The target is a phage head closure protein.

Target sequence: MAMPEYTDGVLELLRIEEDCSQDFPVEKVRSTGMHIWYRELSVFDTTRAKLSADGIEVTMKISIPQYKQINSKCICVIDGAQHEIYNVAHVTTKDGFKETELTLKTPAYDREVYDDETGTQ

Starting minibinder sequence: RDEYLRMVKKYSEQGKVIFRKIKAIKAQGKRSRRDERRLANLKAQLADARQEFLKYFNLVQAQ

A model of the two together, with the target as the first chain:
Amino acid sequence: MAMPEYTDGVLELLRIEEDCSQDFPVEKVRSTGMHIWYRELSVFDTTRAKLSADGIEVTMKISIPQYKQINSKCICVIDGAQHEIYNVAHVTTKDGFKETELTLKTPAYDREVYDDETGTQ
Amino acid sequence: RDEYLRMVKKYSEQGKVIFRKIKAIKAQGKRSRRDERRLANLKAQLADARQEFLKYFNLVQAQ
Repeated sequence: MAMPEYTDGVLELLRIEEDCSQDFPVEKVRSTGMHIWYRELSVFDTTRAKLSADGIEVTMKISIPQYKQINSKCICVIDGAQHEIYNVAHVTTKDGFKETELTLKTPAYDREVYDDETGTQ
Repeated sequence: RDEYLRMVKKYSEQGKVIFRKIKAIKAQGKRSRRDERRLANLKAQLADARQEFLKYFNLVQAQ
């Protein structure tokens, strides 16, 4: 019984933050500094079609080593593309490995990356 | 804490390089004995990088 390999790719985890410094709130993203290896999961055609009919365009379904800090306010960057998180499921495999399954979707719009640069003395 | 995140990033970057090399060999279709030996070495390197990633990934969460 081998642990899941998590060798299909690496995601970078960003967090959505509102920038309220302007006349109206703007959503930006900030890197959390976390990078997570993942394995890709299958999405059934019927599930994909149902979600698409509801306006949800699934891009990928993936599994990562369990990470309970992740939620729908996070963005996954894979191969330079932002993916929104439609669903988070924390599971334990039959072999006892704790995983987090993520269903990813096309973002409603591209969000600007927050520049956390500081020029302090 | 920041050191653990740096290590997670370090081994994740190593993993990406190894992923690309393995995918390139598998895409050839036909593999020589030298290619098979190279693939085995890459898989061993990947397993080591994965173990280091998991180690520091878990240490970040223990904070």

Every structure and outcome here comes from computational prediction, and none has been measured in an experiment.

## Variant 1: R50F

With R50F, would the binder be predicted to hold the target more firmly? Yes, more firmly, and this variant becomes the baseline, the design on which further changes are made.

On the binder's second helix, Arg50 hydrogen-bonds to the backbone of target Glu5 and rests against target Trp37. Phenylalanine gives up Glu5 but keeps Trp37 and reaches the target's Met3 and Tyr6. These largely nonpolar neighbours plausibly suit an aromatic ring well enough to repay the lost bond in this design.

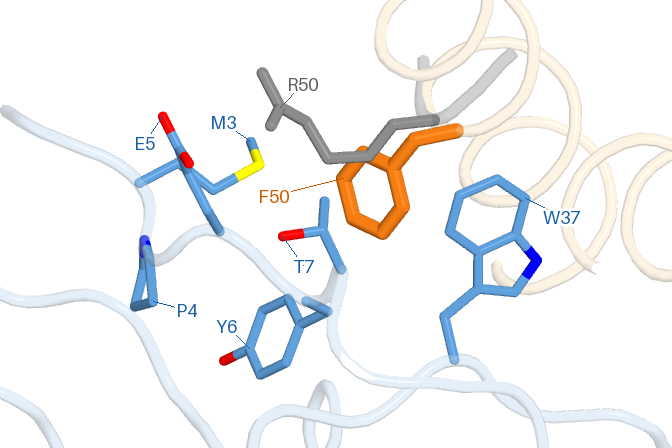
R50F, with the old side chain in gray, the new one in orange and target residues, including Met3, Glu5, Tyr6 and Trp37, in blue. The close-ups each come from a single predicted structure, whose polar contacts are dashed; some don't hold up in repeat predictions, and the text doesn't count them.

## Variant 2: K9H/S12W

Would you expect K9H/S12W to destabilise the complex? Yes, it is predicted to be much less stable, so the baseline stays.

On the binder's first helix, His9 meets target His35 as lysine did. Trp12 spreads over the target's Val10, His35, Ile36 and Trp37, but serine's hydrogen bond to Trp37 disappears and binder Val8 leaves His35. Position 12 may need a small polar group, though the two changes cannot be judged separately.

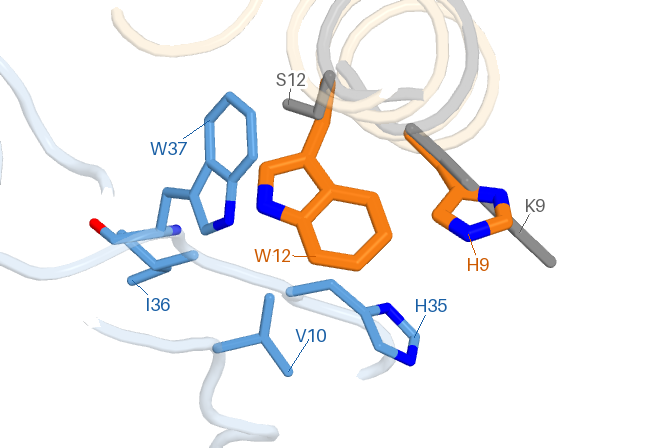
K9H/S12W near target Val10, His35, Ile36 and Trp37, with the old binder laid onto the new pose.

## Variant 3: L5R/K16S

Is predicted binding lower or higher after L5R/K16S? Lower, and neither change is kept.

Binder Arg5 retains leucine's contact with target Met34 and adds a hydrogen bond to the backbone of target Thr32. Binder Ser16, however, hardly reaches target Val10, where lysine lay. Elsewhere some contacts form, while the binder's Val8 and Val60 lose theirs. The lost packing may outweigh the new hydrogen bonding.

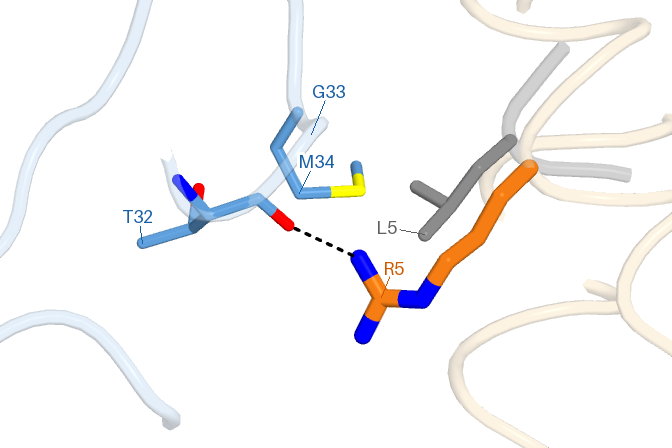
L5R beside target Thr32, Gly33 and Met34.

## Variant 4: F50V/F53I

Would a binder carrying F50V/F53I be expected to grip more firmly? No, far less firmly, and the baseline keeps both phenylalanines.

Binder Val50 touches target Trp37 and Pro65 but loses Met3 and Tyr6, while binder Ile53 trades target Ile36 and Trp37 for Met34. The binder shifts, and its Leu5, Val8 and Lys9 lose their contacts. The shorter, branched side chains probably cannot fill the space the rings occupied.

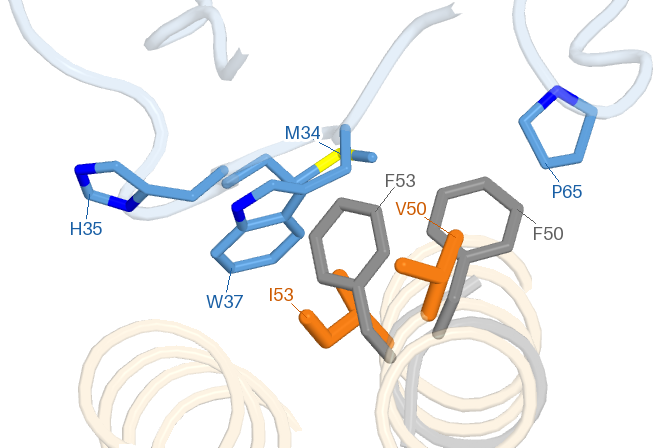
F50V/F53I near target Met34, His35, Trp37 and Pro65, with the old binder laid onto the new pose.

## Variant 5: K9Y/F53W

Is K9Y/F53W likely to destabilise the complex? No, the modelled complex is stabilised, and both changes enter the baseline.

Binder Tyr9 takes over lysine's place against target His35. Binder Trp53 keeps phenylalanine's contacts with target Ile36 and Trp37, adds His35 and Pro65, and hydrogen-bonds to the His35 backbone. Tryptophan offers a broader ring and an NH donor, which makes it an attractive explanation, but the tyrosine may contribute too.

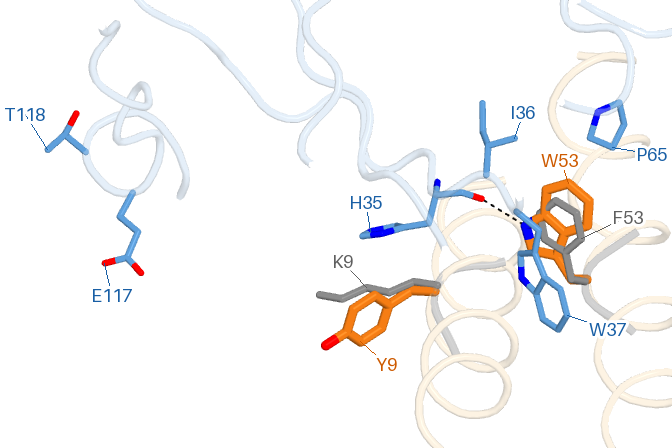
K9Y/F53W with target His35, Ile36, Trp37 and Pro65.

## Variant 6: L54F/F57A

Does computed binding rise or fall with L54F/F57A? It falls sharply, and the pair is dropped.

Binder Phe57 covers a hydrophobic patch formed by the target's Met34, Ile36, Pro65 and Tyr67, where alanine makes no lasting contact. Binder position 54 moves from target Met3 to Pro65 on becoming phenylalanine. A ring added one helical turn away apparently cannot replace the one removed.

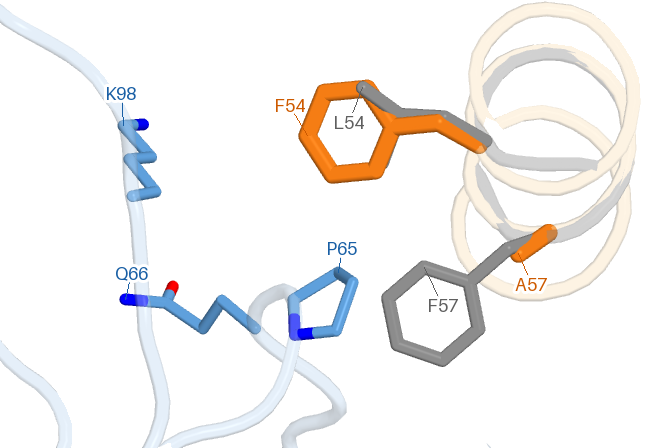
L54F/F57A near target Pro65, Gln66 and Lys98, with the old binder laid onto the new pose.

## Variant 7: Q51N

Would Q51N give the binder a firmer predicted hold? No, about the same hold as before, so glutamine stays.

Binder Gln51 only grazes target Met3, and the shorter asparagine has no consistent partner. There seems to be little here to lose.

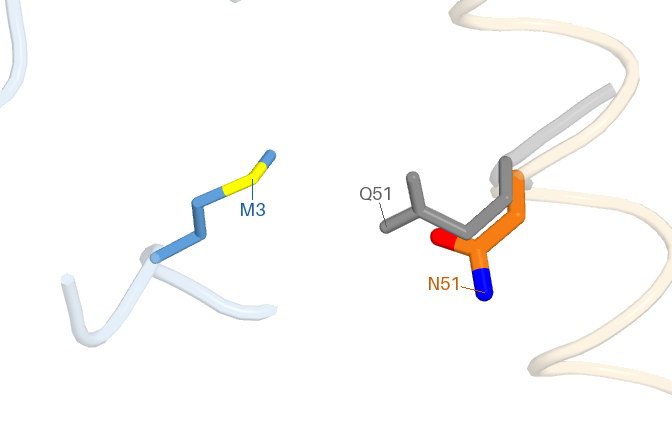
Q51N beside target Met3.

## Variant 8: K23R

Would you expect K23R to unsettle the complex? No, predicted stability is about the same, and the baseline stands.

Binder Lys23 brushes target Asp8, whereas arginine finds no regular contact. Exchanging one flexible, positive side chain for another at the rim appears to matter little.

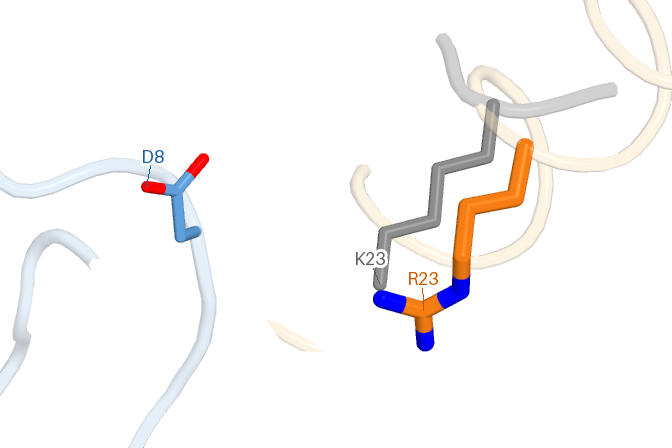
K23R beside target Asp8.

## Variant 9: F19I

Is binding predicted to be lower or higher after F19I? Higher, and isoleucine is carried forward.

On the first helix, binder Phe19 lies against the target's Thr7, Gly9, Val10 and Trp37. Isoleucine keeps only Gly9 in this model, while binder Ser12 gains contact with target His35. The smaller side chain may let the helix settle more comfortably, but the contacts alone do not explain the gain.

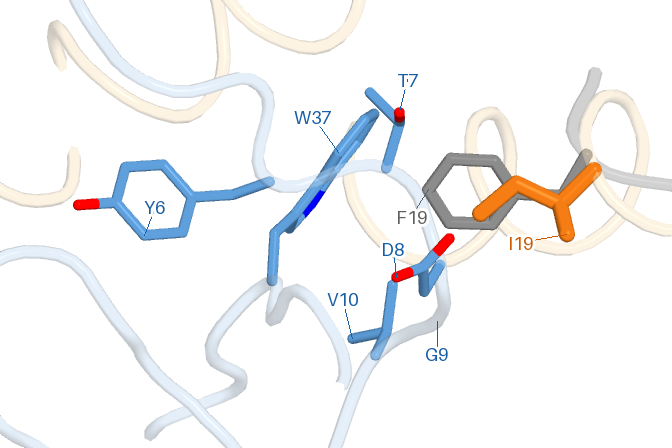
F19I with target Thr7, Gly9, Val10 and Trp37.

## Variant 10: K23R/F57I

With K23R/F57I, would the modelled binder hold on more firmly? No, much less firmly, and both changes are set aside.

Binder Arg23 keeps the hydrogen bond that lysine now makes to the backbone of target Asp8 and adds a salt bridge to target Asp79. Binder Ile57 retains only target Met34, losing Ile36, Pro65 and Tyr67, and the binder's Leu5, Val60 and Gln61 also lose contacts. Since K23R alone was neutral earlier, the missing ring is the likelier cause.

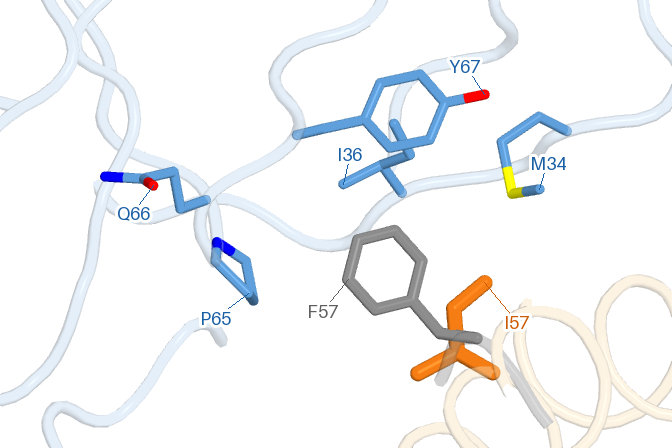
F57I with target Met34, Ile36, Pro65 and Tyr67.

## Variant 11: R1S/V60E

Should R1S/V60E be expected to destabilise the complex? No, it is predicted to stabilise it, and this variant becomes the baseline.

At the binder's N-terminus, neither arginine nor serine stays in touch with the target. Near the end of the second helix, Glu60 lies against target Met34 as valine did, so the contacts leave the gain unexplained. Both changes reduce the binder's considerable positive charge, which might help, but neither is tested alone.

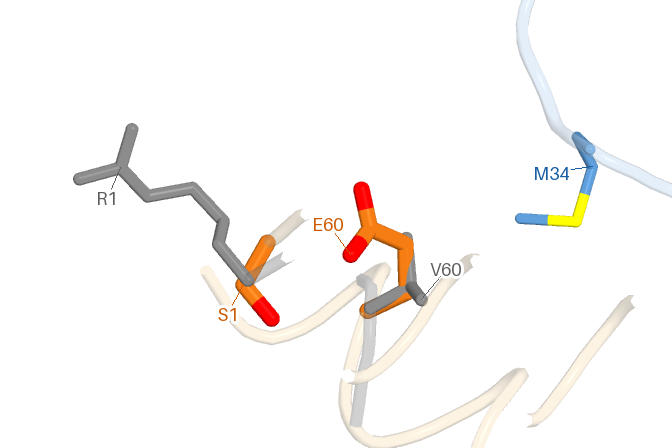
R1S/V60E, with target Met34.

## Variant 12: A49V

Does A49V lower or raise predicted binding? Neither; it is essentially the same, and alanine remains.

Binder Ala49, on the second helix, sits against target Trp37, and so does valine. The extra methyl groups seem to be tolerated without reaching anything new.

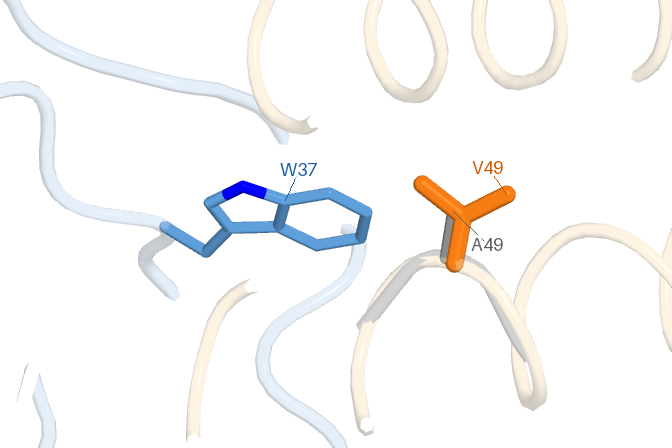
A49V beside target Trp37.

## Variant 13: Y11N

Would Y11N be predicted to tighten the binder's hold? No, the computed hold is far weaker, and tyrosine stays.

Binder Tyr11, on the first helix, only skims target Trp37, so direct contact does not account for the loss. The variant cannot be placed reliably on the target, leaving its contacts unknown. Asparagine is a poor helix former and might disturb the binder's own structure.

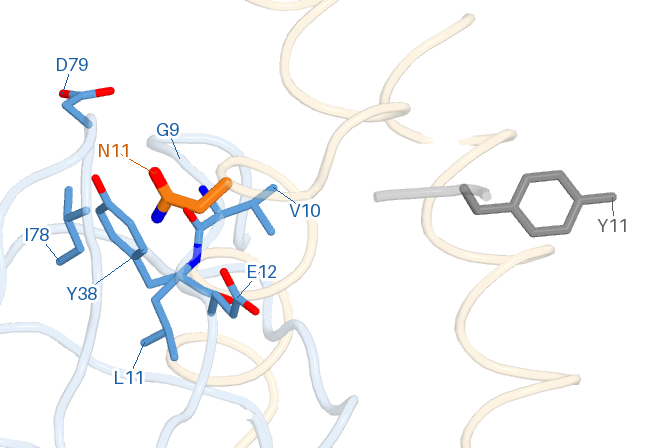
Y11N laid onto the earlier design's pose, with target residues including Gly9, Val10 and Tyr38.

## Variant 14: S12L/K16I

Would you expect S12L/K16I to make the complex less stable? Yes, predicted stability drops steeply, and the baseline is unchanged.

Binder Leu12 touches the target's Val10, His35 and Trp37, and binder Ile16 adds Trp37 to lysine's contact with Val10. Yet serine's hydrogen bond to Trp37 is gone, and the binder's Leu5, Val8 and Leu46 lose contacts, despite gains at its Leu54 and Gln61. As with S12W, bulk replacing a hydrogen bond is a plausible cause, although position 12 again does not change alone.

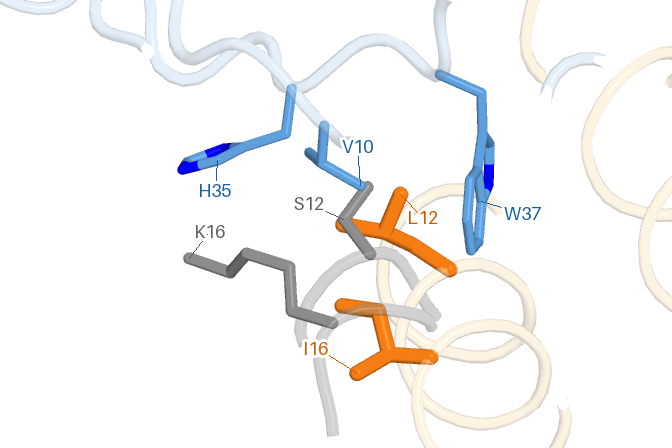
S12L/K16I with target Val10, His35 and Trp37.

## Variant 15: A49L

Is computed binding lower or higher with A49L? Lower, so the change is not kept.

Leucine touches target Trp37 just as alanine does, while binder Phe50 gains target Pro65 and binder Leu5 loses target Gly33. Given that valine is tolerated, leucine may exceed the available room and nudge the helices out of place.

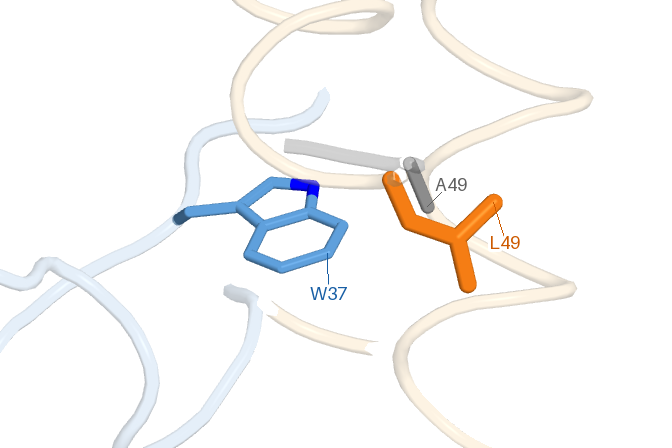
A49L beside target Trp37.

## Variant 16: W53V/Q61L

Would a binder with W53V/Q61L be expected to hold the target more firmly? No, far less firmly, and the pair is discarded.

In the baseline, binder Trp53 spans target His35, Ile36, Trp37 and Pro65, and binder Gln61 leans on target Tyr67. The variant yields no trustworthy arrangement from which to read new contacts. Valine can supply neither tryptophan's broad surface nor its side-chain hydrogen bond, which probably matters, though Q61L may share the blame.

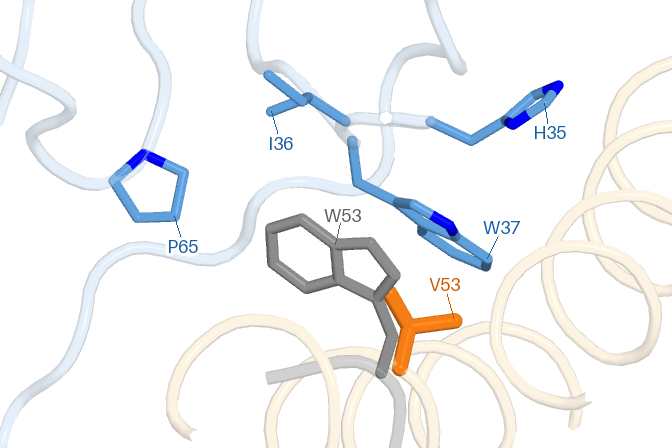
W53V with target His35, Ile36, Trp37 and Pro65.

## Variant 17: Y11A/K23M

Is Y11A/K23M likely to destabilise the complex? No, modelled stability stays about the same, and the baseline is retained.

Binder Ala11, like tyrosine, has only marginal contact with target Trp37, and binder Met23 loses lysine's faint contact with target Asp8. The tyrosine ring therefore looks dispensable, suggesting that the trouble with Y11N lies in asparagine itself.

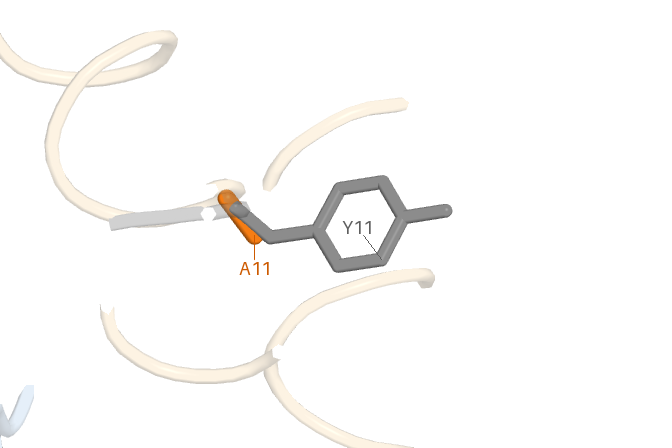
Y11A, with no target residue close enough to be drawn.

## Variant 18: F50Y

Does predicted binding go down or up after F50Y? Neither; it is essentially unchanged, and phenylalanine stays.

Binder Tyr50 still meets target Tyr6 and Trp37, although both it and binder Leu54 lose target Met3. The ring seems to do much the same job, with no evident benefit from the hydroxyl.

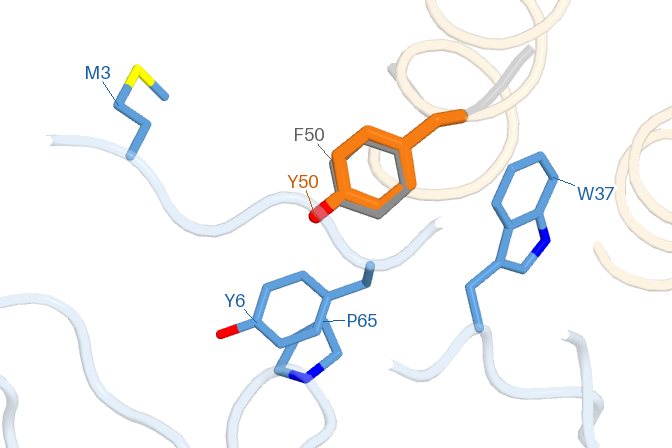
F50Y with target Met3, Tyr6, Trp37 and Pro65.

## Variant 19: F50R

Would F50R, which restores the starting residue, give a firmer predicted hold? No, about as firm as before, and the baseline keeps Phe50.

Arginine lies against target Met3 and Trp37, presumably through its long hydrocarbon stem, but loses Tyr6. Phenylalanine's earlier advantage is no longer apparent, perhaps because the changes adopted since make the interface less dependent on this position. The value of a change can depend on the sequence around it.

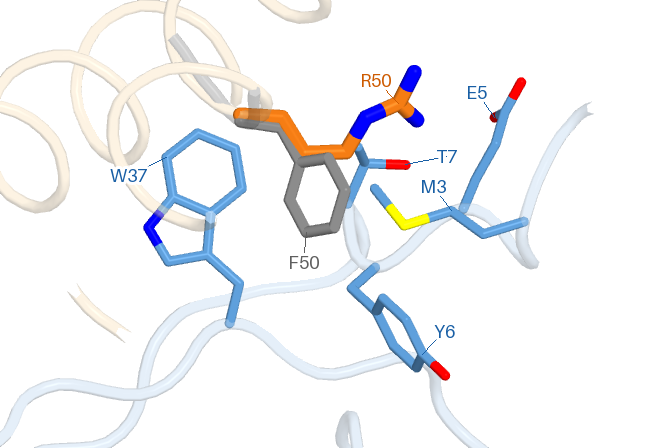
F50R with target Met3, Glu5, Tyr6 and Trp37.

## What the predictions favor

The best design overall is variant 11, which carries R1S/K9Y/F19I/R50F/F53W/V60E. It is predicted to bind far better than the start, with a confidently modelled interface.

Final sequence: SDEYLRMVYKYSEQGKVIIRKIKAIKAQGKRSRRDERRLANLKAQLADAFQEWLKYFNLEQAQ

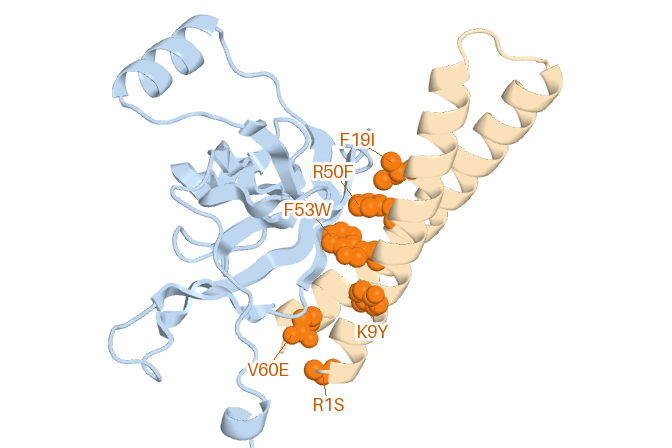
The whole final complex, with the target in pale blue, the binder in pale orange and the side chains that differ from the start as orange spheres.

The predictions favor a binder that covers the target's Met34 to Trp37 stretch and nearby Pro65 and Tyr67 with large aromatic side chains from its second helix. Tryptophan at binder position 53 combines packing with a hydrogen bond to the target backbone, and phenylalanine at 57 covers the adjoining hydrophobic patch. Position 50 accepts phenylalanine, tyrosine or arginine in the final setting, while 49 is best kept as small as alanine or valine.

On the binder's first helix, they favor serine at 12 for its hydrogen bond to target Trp37, and isoleucine over phenylalanine at 19. The best design also has tyrosine at 9 against target His35 and lysine at 16 against target Val10, along with serine at 1 and glutamate at 60, though these positions, like 12, 53 and 57, are only tested in paired changes. Binder positions 23 and 51 appear tolerant.

The predictions argue against shrinking the rings at 53 and 57, and against bulky residues at 12, leucine at 49 and asparagine at 11. Extra hydrogen bonds or a salt bridge at the rim do not appear to make up for lost packing at the centre.